# Fitting an antibody to a DUF3139 protein

An aspartate sits in a loop between two strands of the target, a DUF3139 domain-containing protein from the Bacillus cereus group. That loop, the strands and a nearby helix form the site for an antibody Fv. All structures and binding outcomes here are computed, not measured, and may be mistaken.

Target sequence: MDRDSWIKGTLITICVMLGSVSCYFIYSKGRSADAAIIESYKQEAKIKENNQVEQYKLVADKLQTQVDKVIIEDIEDYKKVISDKGMYKLTLLYDDTGRLKDIDTIEKIN

Starting antibody: VH: QVQLVQSGAEVKKPGASVKVSCKASGYTRHSSIVNWVRQAPGQGLEWMGEIIFNSGTTYYDEKFQGRVTMTRDTSISTAYMELSRLRSDDTAVYYCARPFRYKGGYRLYWGQGTTVTVSS VL: DIQMTQSPSFLSASVGDRVTITCRASQSIYIYLAWYQQKPEKAPKRLIYKASTLQSGVPSRFSGSGSGTEFTLTISSLQPEDFATYYCQQLHSNPKTFGQGTKLEIK

Backbone model:
């Protein structure tokens, strides 16, 4: 019997002894903590999605070109930039929340 | 490895300005978000603002808006914080802190601190 | 601005004790909280970021937990070098405010 099954069994037993109103409040407090964790995961996903858009804006601005003239490909350790201004090796700067803030390095290839 | 070296201690009179420098050694072309944090004697840490090293974009805590200017010189890997119209309650140790990219995350580096004393 | 309130402000404990420091945010900061240790006349040292991620080189007796508005730093077995002042800082939005600090002293 795993830990989660034992915990669920114990909670059910307590609910029967204390009545359903008391058990509902205990369960509701646990669900509030889970909701906060789920919101944190959603926030991280939104940040990553926004980073995908923002990287094109940063690179286009740096190369003095337009977003639709830039292609960014993920390579194992860096990003490859293909543009009307040439090809570049790119790494990005992120803050502690994971939001993209700036270009870390950008170097022309060839 | 990265080290942050700050300028030396300063003694100033009320109404003057101070400019603290923070030089990164072992760093050449990597950007970072430079944070400025101060600590009055016997008090806690107070975040003052940040500057993105490559772009020069700044954000100041409103407490210091109008009196603080953060700048940088990319050619010598140095960030600056200038605080004007100094008051006695600006007496503090001023720190720079810079997170640098390190293996999928960031490591936070601190300068040694610069003591600024404002007295008549 | 997001206010950060630490509890307790002062804590006296013995070597080997388990201690807990809490930090409350005035609004949700999700998991974007860091913990710092500062010894007298030294720059702060970051112990934990993203509420629970231990910085490289920080002893495993340090741990962090929490999300939303309530966060906890735990030291499972105090060592002599752990007597210091501890700060939380929210990293969610500017200004990146600190808590007021918790001074941990030897009993």
């Amino acid at each position: 019997m795993d830990r989660d099954s034992w915990i669920k069994g114990t909670l059910i037993t307590i609910c029967v002894m204390l009545g359903s109103v008391s058990c509902y409040f205990i369960y509701s407090k646990g669900r509030s903590a889970d909701a906060a964790i789920i919101e944190s995961y959603k926030q991280e996903a939104k940040i990553k999605e926004n980073n995908q858009v923002e990287q094109y804006k940063l690179v286009a601005d740096k190369l003095q070109t337009q977003v639709d003239k830039v292609i960014i490909e993920d390579i194992e350790d860096y990003k490859k930039v293909i543009s009307d201004k040439g090809m570049y090796k790119l790494t990005l700067l992120y803050d502690d929340t994971g939001r993209l803030k700036d270009i870390d390095t950008i170097e022309k290839i060839n | 490895q990265v080290q942050l070296v700050q300028s030396g201690a300063e003694v100033k009179k009320p109404g003057a300005s101070v400019k603290v420098s923070c030089k990164a050694s072992g760093y050449t072309r990597h950007s970072s978000i430079v944070n400025w944090v101060r600590q009055a004697p016997g008090q806690g840490l107070e975040w003052m603002g940040e500057i993105i090293f490559n772009s020069g974009t700044t954000y100041y805590d409103e407490k210091f808006q109008g009196r603080v200017t953060m700048t940088r010189d990319t050619s010598i890997s140095t960030a600056y914080m200038e605080l004007s119209r100094l008051r006695s309650d600006d007496t503090a140790v001023y720190y720079c802190a810079r997170p640098f990219r390190y293996k999928g995350g960031y490591r936070l580096y601190w300068g040694q601190g610069t003591t600024v004393t404002v007295s008549s | 601005d997001i206010q950060m309130t630490q509890s307790p402000s002062f804590l006296s404990a013995s070597v080997g004790d388990r201690v807990t420091i809490t930090c409350r945010a005035s609004q949700s900061i999700y998991i974007y909280l860091a913990w710092y240790q500062q010894k007298p006349e030294k720059a702060p040292k970051r112990l934990i970021y993203k509420a629970s991620t231990l910085q490289s080189g920080v002893p495993s007796r340090f741990s962090g937990s929490g999300s939303g508005t309530e966060f906890t730093l735990t030291i499972s077995s105090l060592q002599p070098e752990d007597f210091a002042t501890y700060y939380c800082q929210q990293l969610h939005s500017n200004p990146k405010t600190f808590g007021q600090g918790t001074k941990l002293e030897i009993k």

Numbering is sequential along each chain. At the start, the aspartate, target Asp96, forms a salt bridge with light-chain Arg46. Each variant is made from and compared with the best design so far, called the template.

## The light chain at the central loop and helix

What happens on changing light-chain histidine 92 to asparagine?

Result: The variant ranks better and becomes the template. Both versions of this CDR-L3 residue hydrogen-bond to target Arg99 through their backbone, so the contacts do not explain the gain.

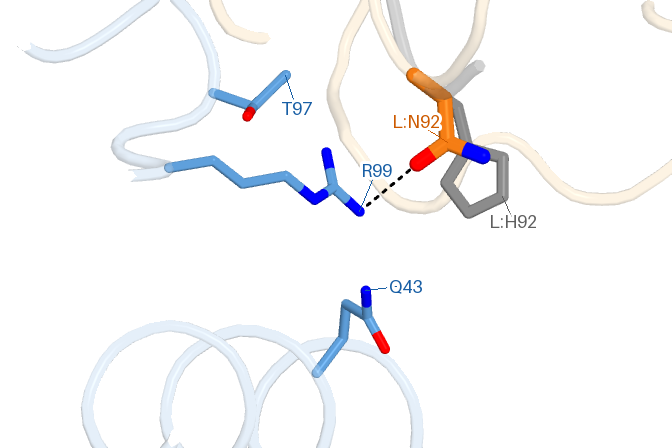
Light-chain histidine 92 (gray) to asparagine (orange), with target Gln43, Thr97 and Arg99 in blue. The close-ups each come from a single predicted structure, whose polar contacts are dashed; only those that persist from model to model count as bonds in the text.

What about heavy-chain histidine 30 to serine and asparagine 54 to leucine, with light-chain leucine 91 to aspartate?

Result: It ranks worse. The pose shifts, and both heavy-chain positions lose hydrogen bonds to target Asp104. Light-chain Asp91 pairs with target Arg99 but brings negative charge near target Asp95 and Asp96, a plausible further cost.

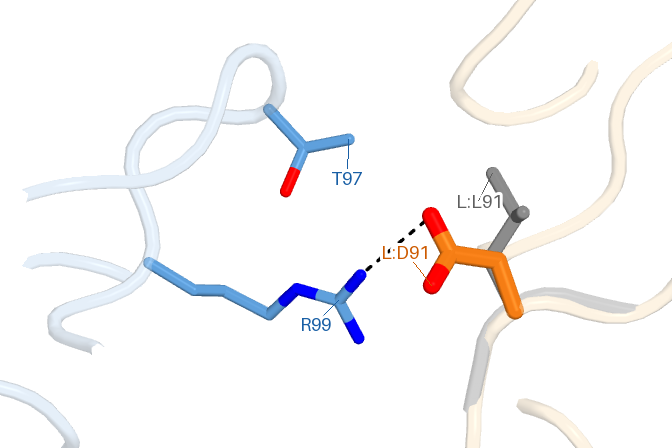
Light-chain leucine 91 to aspartate near target Thr97 and Arg99, with the old binder overlaid on the new pose.

How does heavy-chain serine 55 to glutamate fare with light-chain leucine 91 to isoleucine?

Result: The pair ranks far worse. Previously the serine grazed target Asp102 and the leucine rested against target Asp96. No reliable pose emerges, so repulsion between the glutamate and Asp102 is only a guess.

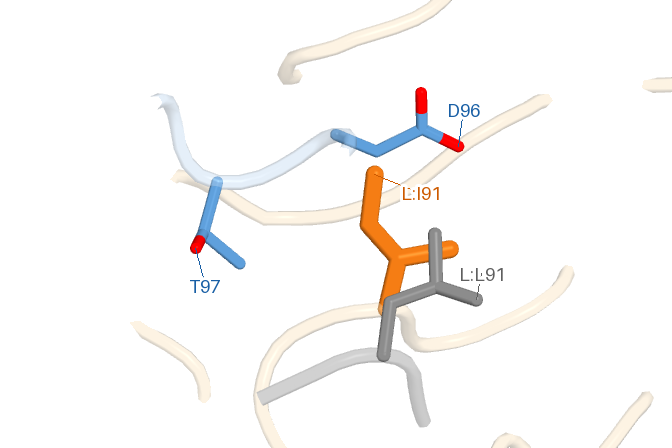
Light-chain leucine 91 to isoleucine, with target Asp96 and Thr97.

What follows from heavy-chain histidine 30 to asparagine, plus light-chain tyrosine 30 to glutamine and asparagine 92 to tyrosine?

Result: A worse ranking. In a shifted pose, heavy-chain position 30 lets go of target Asp104. Light-chain Gln30 only brushes target Gln43, where the ring had covered Glu39, Ser40 and Gln43. Light-chain Tyr92 keeps the backbone bond to target Arg99.

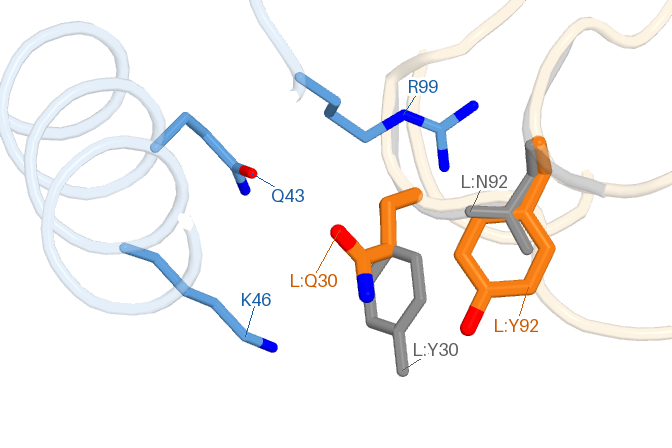
Light-chain tyrosine 30 to glutamine and asparagine 92 to tyrosine near target Gln43, Lys46 and Arg99, with the old binder overlaid on the new pose.

## CDR-H3 and its neighbours around the central loop

Does heavy-chain tyrosine 106 to asparagine make a difference?

Result: It ranks about the same, and the template stays. The template's tyrosine only skims target Leu92 and the asparagine finds no lasting contact, so little seems to be traded.

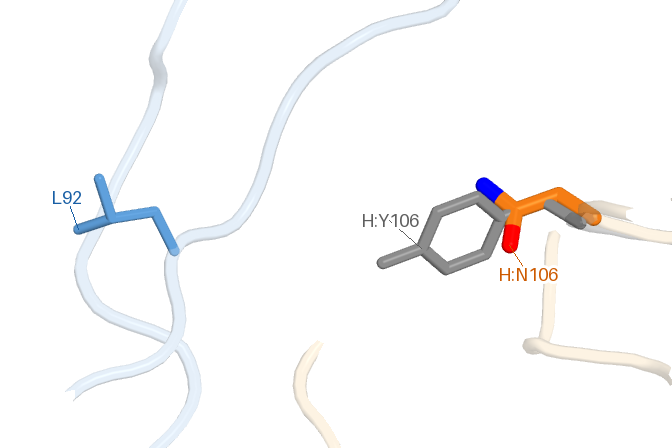
Heavy-chain tyrosine 106 to asparagine, with target Leu92.

How do heavy-chain arginine 29 to histidine and serine 55 to histidine combine with light-chain lysine 50 to tyrosine?

Result: Together they rank far worse, and the antibody cannot be placed with confidence. The old residues lay lightly against acidic target residues: the arginine by Asp104 and Glu107, the serine by Asp102, the lysine by Glu44 and Asp96. Removing positive charge here may contribute.

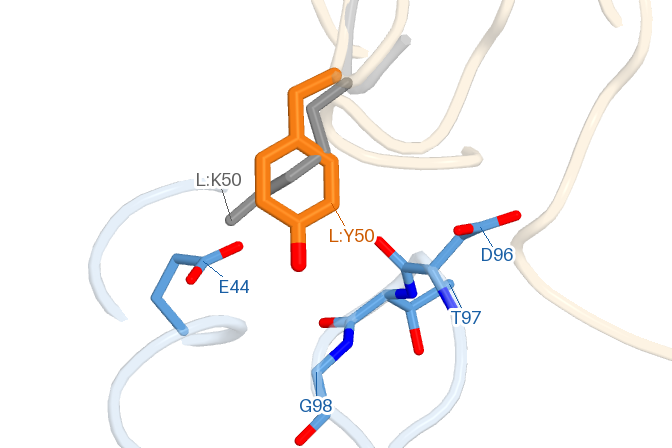
Light-chain lysine 50 to tyrosine, overlaid on the earlier pose, with target Glu44, Asp96 and Thr97.

What if heavy-chain proline 99 to isoleucine accompanies heavy-chain tyrosine 106 to asparagine?

Result: This variant ranks far better and is the new template. Ile99 lightly meets target Leu93 and Asp96, where proline had no stable contact. Asn106 now hydrogen-bonds to target Asp96 and the Tyr94 backbone, and heavy-chain Arg101 reaches the backbone of target Asp77. Since the asparagine alone changed little, the replacement at 99 matters, by itself or in partnership. Removing a rigid proline may let CDR-H3 settle differently.

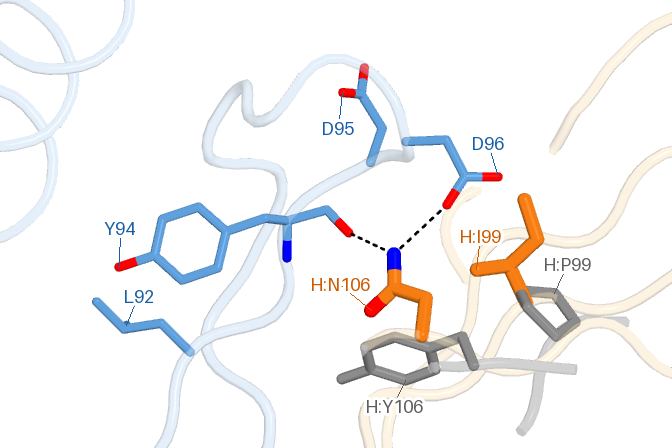
Heavy-chain proline 99 to isoleucine and tyrosine 106 to asparagine, with target Leu92, Tyr94, Asp95 and Asp96.

What comes of heavy-chain asparagine 106 to aspartate, with light-chain tyrosine 32 to arginine and leucine 91 to aspartate?

Result: The ranking is far worse, with no dependable pose. Both aspartates replace residues that contacted target Asp96, suggesting charge repulsion. The variant also gives up a ring that lay against target Gln43, Ile47 and Thr97.

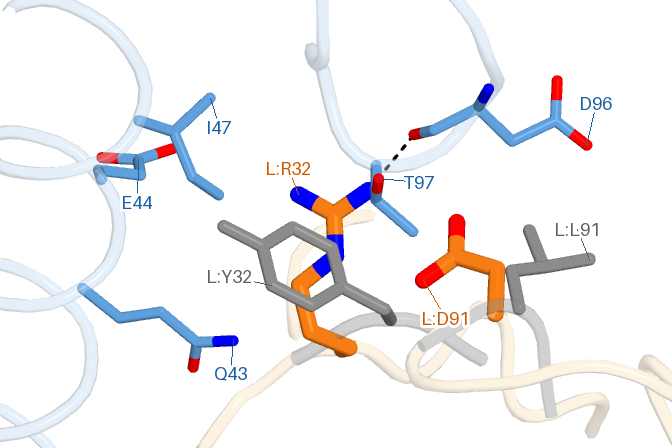
Light-chain tyrosine 32 to arginine and leucine 91 to aspartate, with target Gln43, Ile47, Asp96 and Thr97.

## The heavy chain along the strands and adjoining loops

Where do heavy-chain asparagine 54 to leucine, arginine 101 to asparagine and lysine 103 to histidine lead?

Result: To a worse rank. Heavy-chain position 101 trades hydrogen bonds to the backbone of target Asp77 and Leu92 for packing against Leu93 and Tyr94. Position 103 loses its salt bridge to target Asp77, while 54 stays marginal. The lost polar contacts may be responsible.

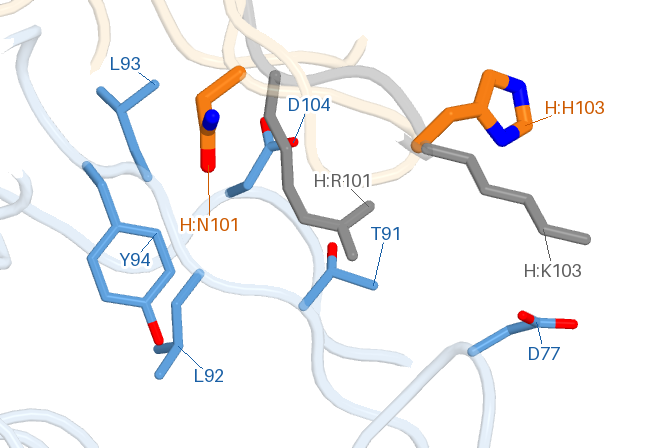
Heavy-chain arginine 101 to asparagine and lysine 103 to histidine, with target Asp77, Leu92, Leu93 and Tyr94.

What does heavy-chain isoleucine 33 to lysine do?

Result: On its own it ranks far worse, leaving the pose uncertain. The CDR-H1 isoleucine sat against target Leu93 and Asp95. Despite that nearby acid, the spot apparently suits a compact hydrophobic side chain over a long, charged one.

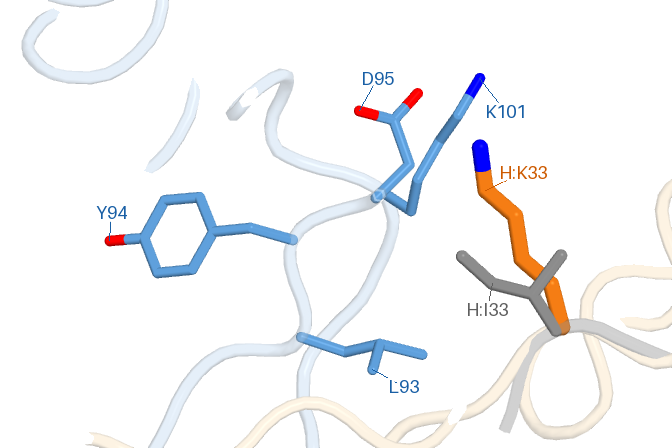
Heavy-chain isoleucine 33 to lysine, overlaid on the earlier pose, with target Leu93, Asp95 and Lys101.

How about heavy-chain isoleucine 99 to tryptophan, with light-chain isoleucine 31 to serine and leucine 91 to threonine?

Result: These rank worse. The tryptophan presses against target Asp95 and Asp96 and the threonine against Asp96, while the serine just reaches target Ser40. However, heavy-chain Asn106 loses its bond to target Asp96, and heavy-chain Lys103 its bridge to target Asp77. The large ring may displace CDR-H3.

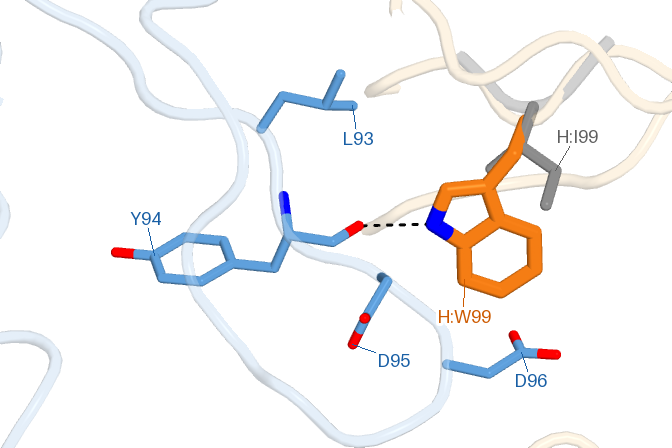
Heavy-chain isoleucine 99 to tryptophan, with target Leu93, Tyr94, Asp95 and Asp96.

What is the effect of heavy-chain arginine 101 to phenylalanine and asparagine 106 to serine?

Result: The variant ranks far worse. Phenylalanine lies against target Leu93 and Asp95 but cannot supply arginine's hydrogen bonds. Serine keeps the bond to target Asp96 without the one to Tyr94. Farther away, heavy-chain His30 releases target Asp104.

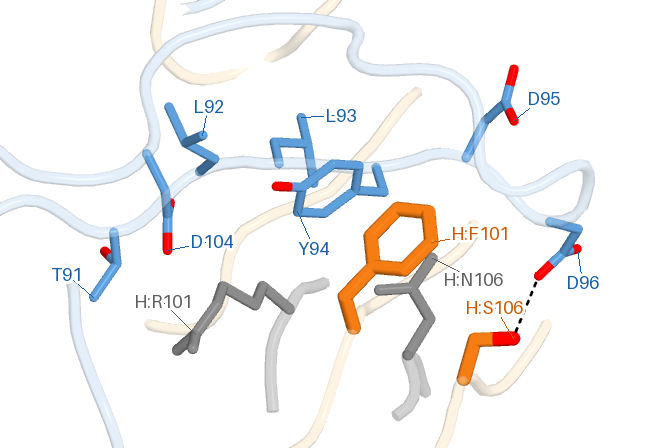
Heavy-chain arginine 101 to phenylalanine and asparagine 106 to serine, with target Leu93, Tyr94, Asp95 and Asp96.

And heavy-chain serine 31 to isoleucine with light-chain tyrosine 49 to lysine?

Result: This too ranks far worse, although the lysine adds a salt bridge to target Asp96, where tyrosine only packed. Isoleucine exchanges serine's hydrogen bonds to target Asp102 and Asp104 for packing against Leu93 and Asp104, and heavy-chain His30 again loses its hold. Disrupting CDR-H1 may outweigh the new charge pair.

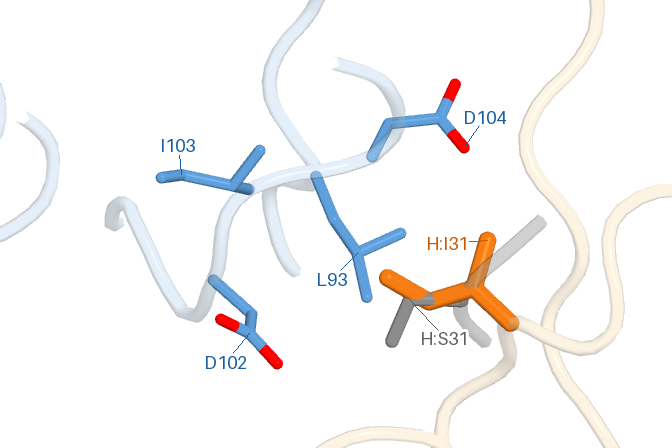
Heavy-chain serine 31 to isoleucine, with target Leu93, Asp102 and Asp104.

How do heavy-chain isoleucine 99 to leucine and lysine 103 to phenylalanine compare with the template?

Result: They rank roughly level with it and are not kept. Leucine sits more closely against target Asp95 and Asp96. That may offset losing the lysine's bridge to target Asp77 and the bond from heavy-chain Asn106 to target Asp96.

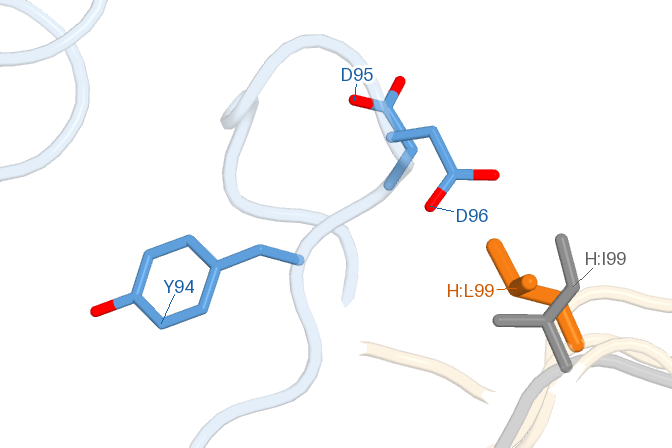
Heavy-chain isoleucine 99 to leucine, with target Tyr94, Asp95 and Asp96.

What about heavy-chain isoleucine 52 to valine and arginine 101 to serine, with light-chain tyrosine 49 to asparagine?

Result: The combination ranks better and becomes the template. Valine keeps contact with target Asp102 but leaves Lys101. Serine gives up arginine's contacts to lie against target Leu93 and hydrogen-bond to the Tyr94 backbone. The framework asparagine replaces packing against target Asp96 with a bond to its backbone, and heavy-chain Asn106 gains one to the target Asp95 backbone. Short polar side chains seem to suit this stretch, though no replacement is isolated.

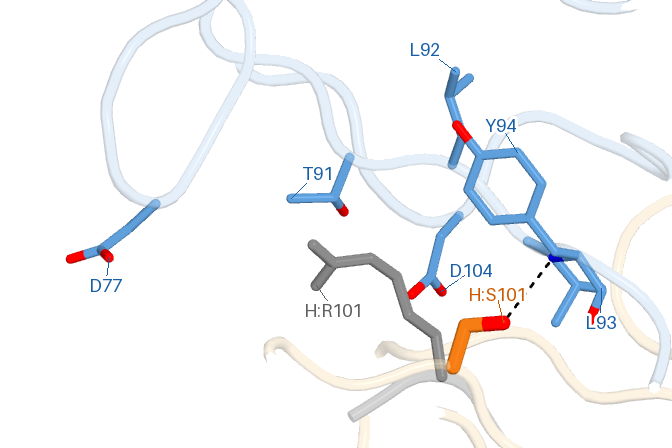
Heavy-chain arginine 101 to serine, with target Asp77, Leu92, Leu93 and Tyr94.

What happens with heavy-chain serine 101 to phenylalanine and light-chain leucine 91 to threonine?

Result: It ranks far worse. The ring meets target Leu93 and Asp95 without serine's bond to Tyr94, and threonine only grazes target Thr97. The pose shifts, and heavy-chain His30 and Ser31 lose their bonds to target Asp104. Both variants with heavy-chain Phe101 thus disturb CDR-H1, hinting that the ring fits poorly.

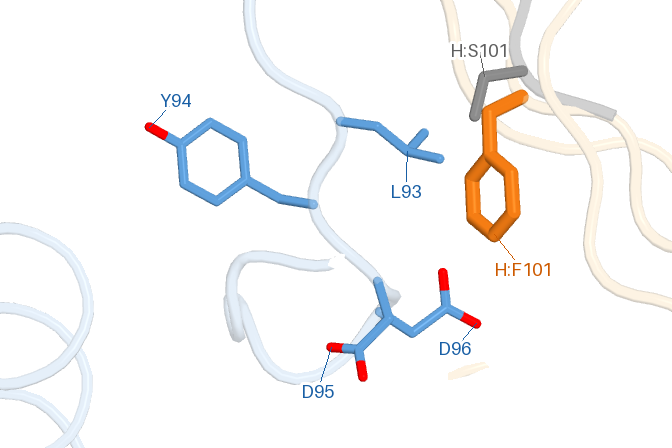
Heavy-chain serine 101 to phenylalanine near target Leu93, Tyr94 and Asp95, with the old binder overlaid on the new pose.

Does heavy-chain lysine 103 to proline move the ranking?

Result: It is essentially unchanged, and the template stays. Proline still rests against target Asp77 without the salt bridge, suggesting that this charge pair is dispensable here.

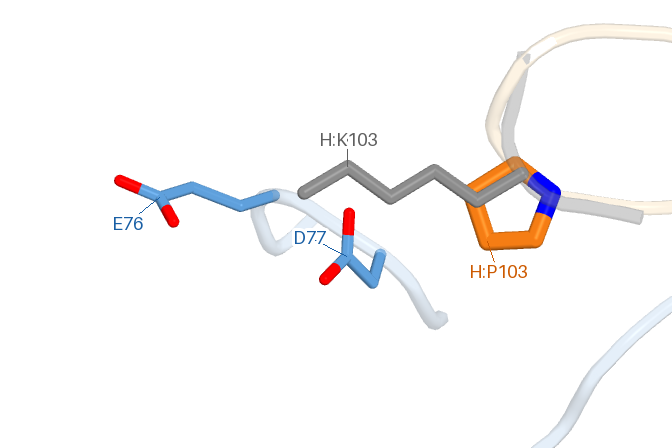
Heavy-chain lysine 103 to proline, with target Glu76 and Asp77.

## The whole interface

The best design carries heavy-chain Val52, Ile99, Ser101 and Asn106 with light-chain Asn49 and Asn92. It ranks far better than the start, and its interface is predicted with confidence.

Final antibody: VH: QVQLVQSGAEVKKPGASVKVSCKASGYTRHSSIVNWVRQAPGQGLEWMGEIVFNSGTTYYDEKFQGRVTMTRDTSISTAYMELSRLRSDDTAVYYCARIFSYKGGNRLYWGQGTTVTVSS VL: DIQMTQSPSFLSASVGDRVTITCRASQSIYIYLAWYQQKPEKAPKRLINKASTLQSGVPSRFSGSGSGTEFTLTISSLQPEDFATYYCQQLNSNPKTFGQGTKLEIK

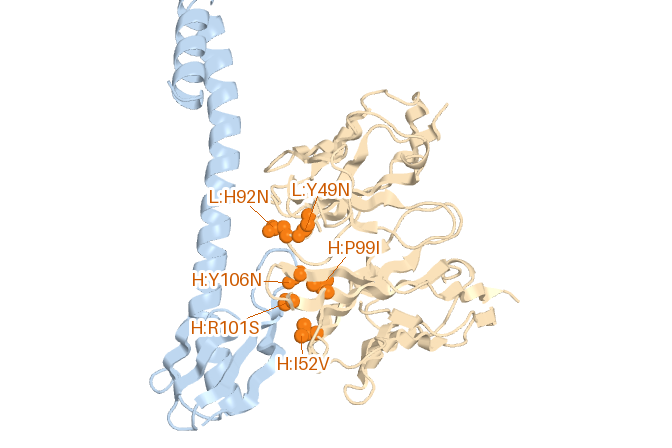
The final complex, with the target pale blue, the binder pale orange and side chains that differ from the start as orange spheres.

Along target Tyr94 to Asp96, the predictions favor short hydrogen-bonding side chains at heavy-chain 101 and 106 and light-chain 49, supported by isoleucine or perhaps leucine at heavy-chain 99. Light-chain Arg46 supplies a countercharge to target Asp96. On the strands, they favor hydrophobic heavy-chain Ile33 against target Leu93, with polar heavy-chain His30 and Ser31 holding target Asp104. Aromatic light-chain Tyr30 and Tyr32 cover the helix, and light-chain Asn92 bonds to target Arg99. Heavy-chain 103 appears more tolerant.

The predictions argue against lysine at heavy-chain 33. Less certainly, because the replacements came in groups, they also disfavor acidic side chains beside the target's aspartates, large rings at heavy-chain 99 or 101, and changes that pull CDR-H1 away from target Asp104.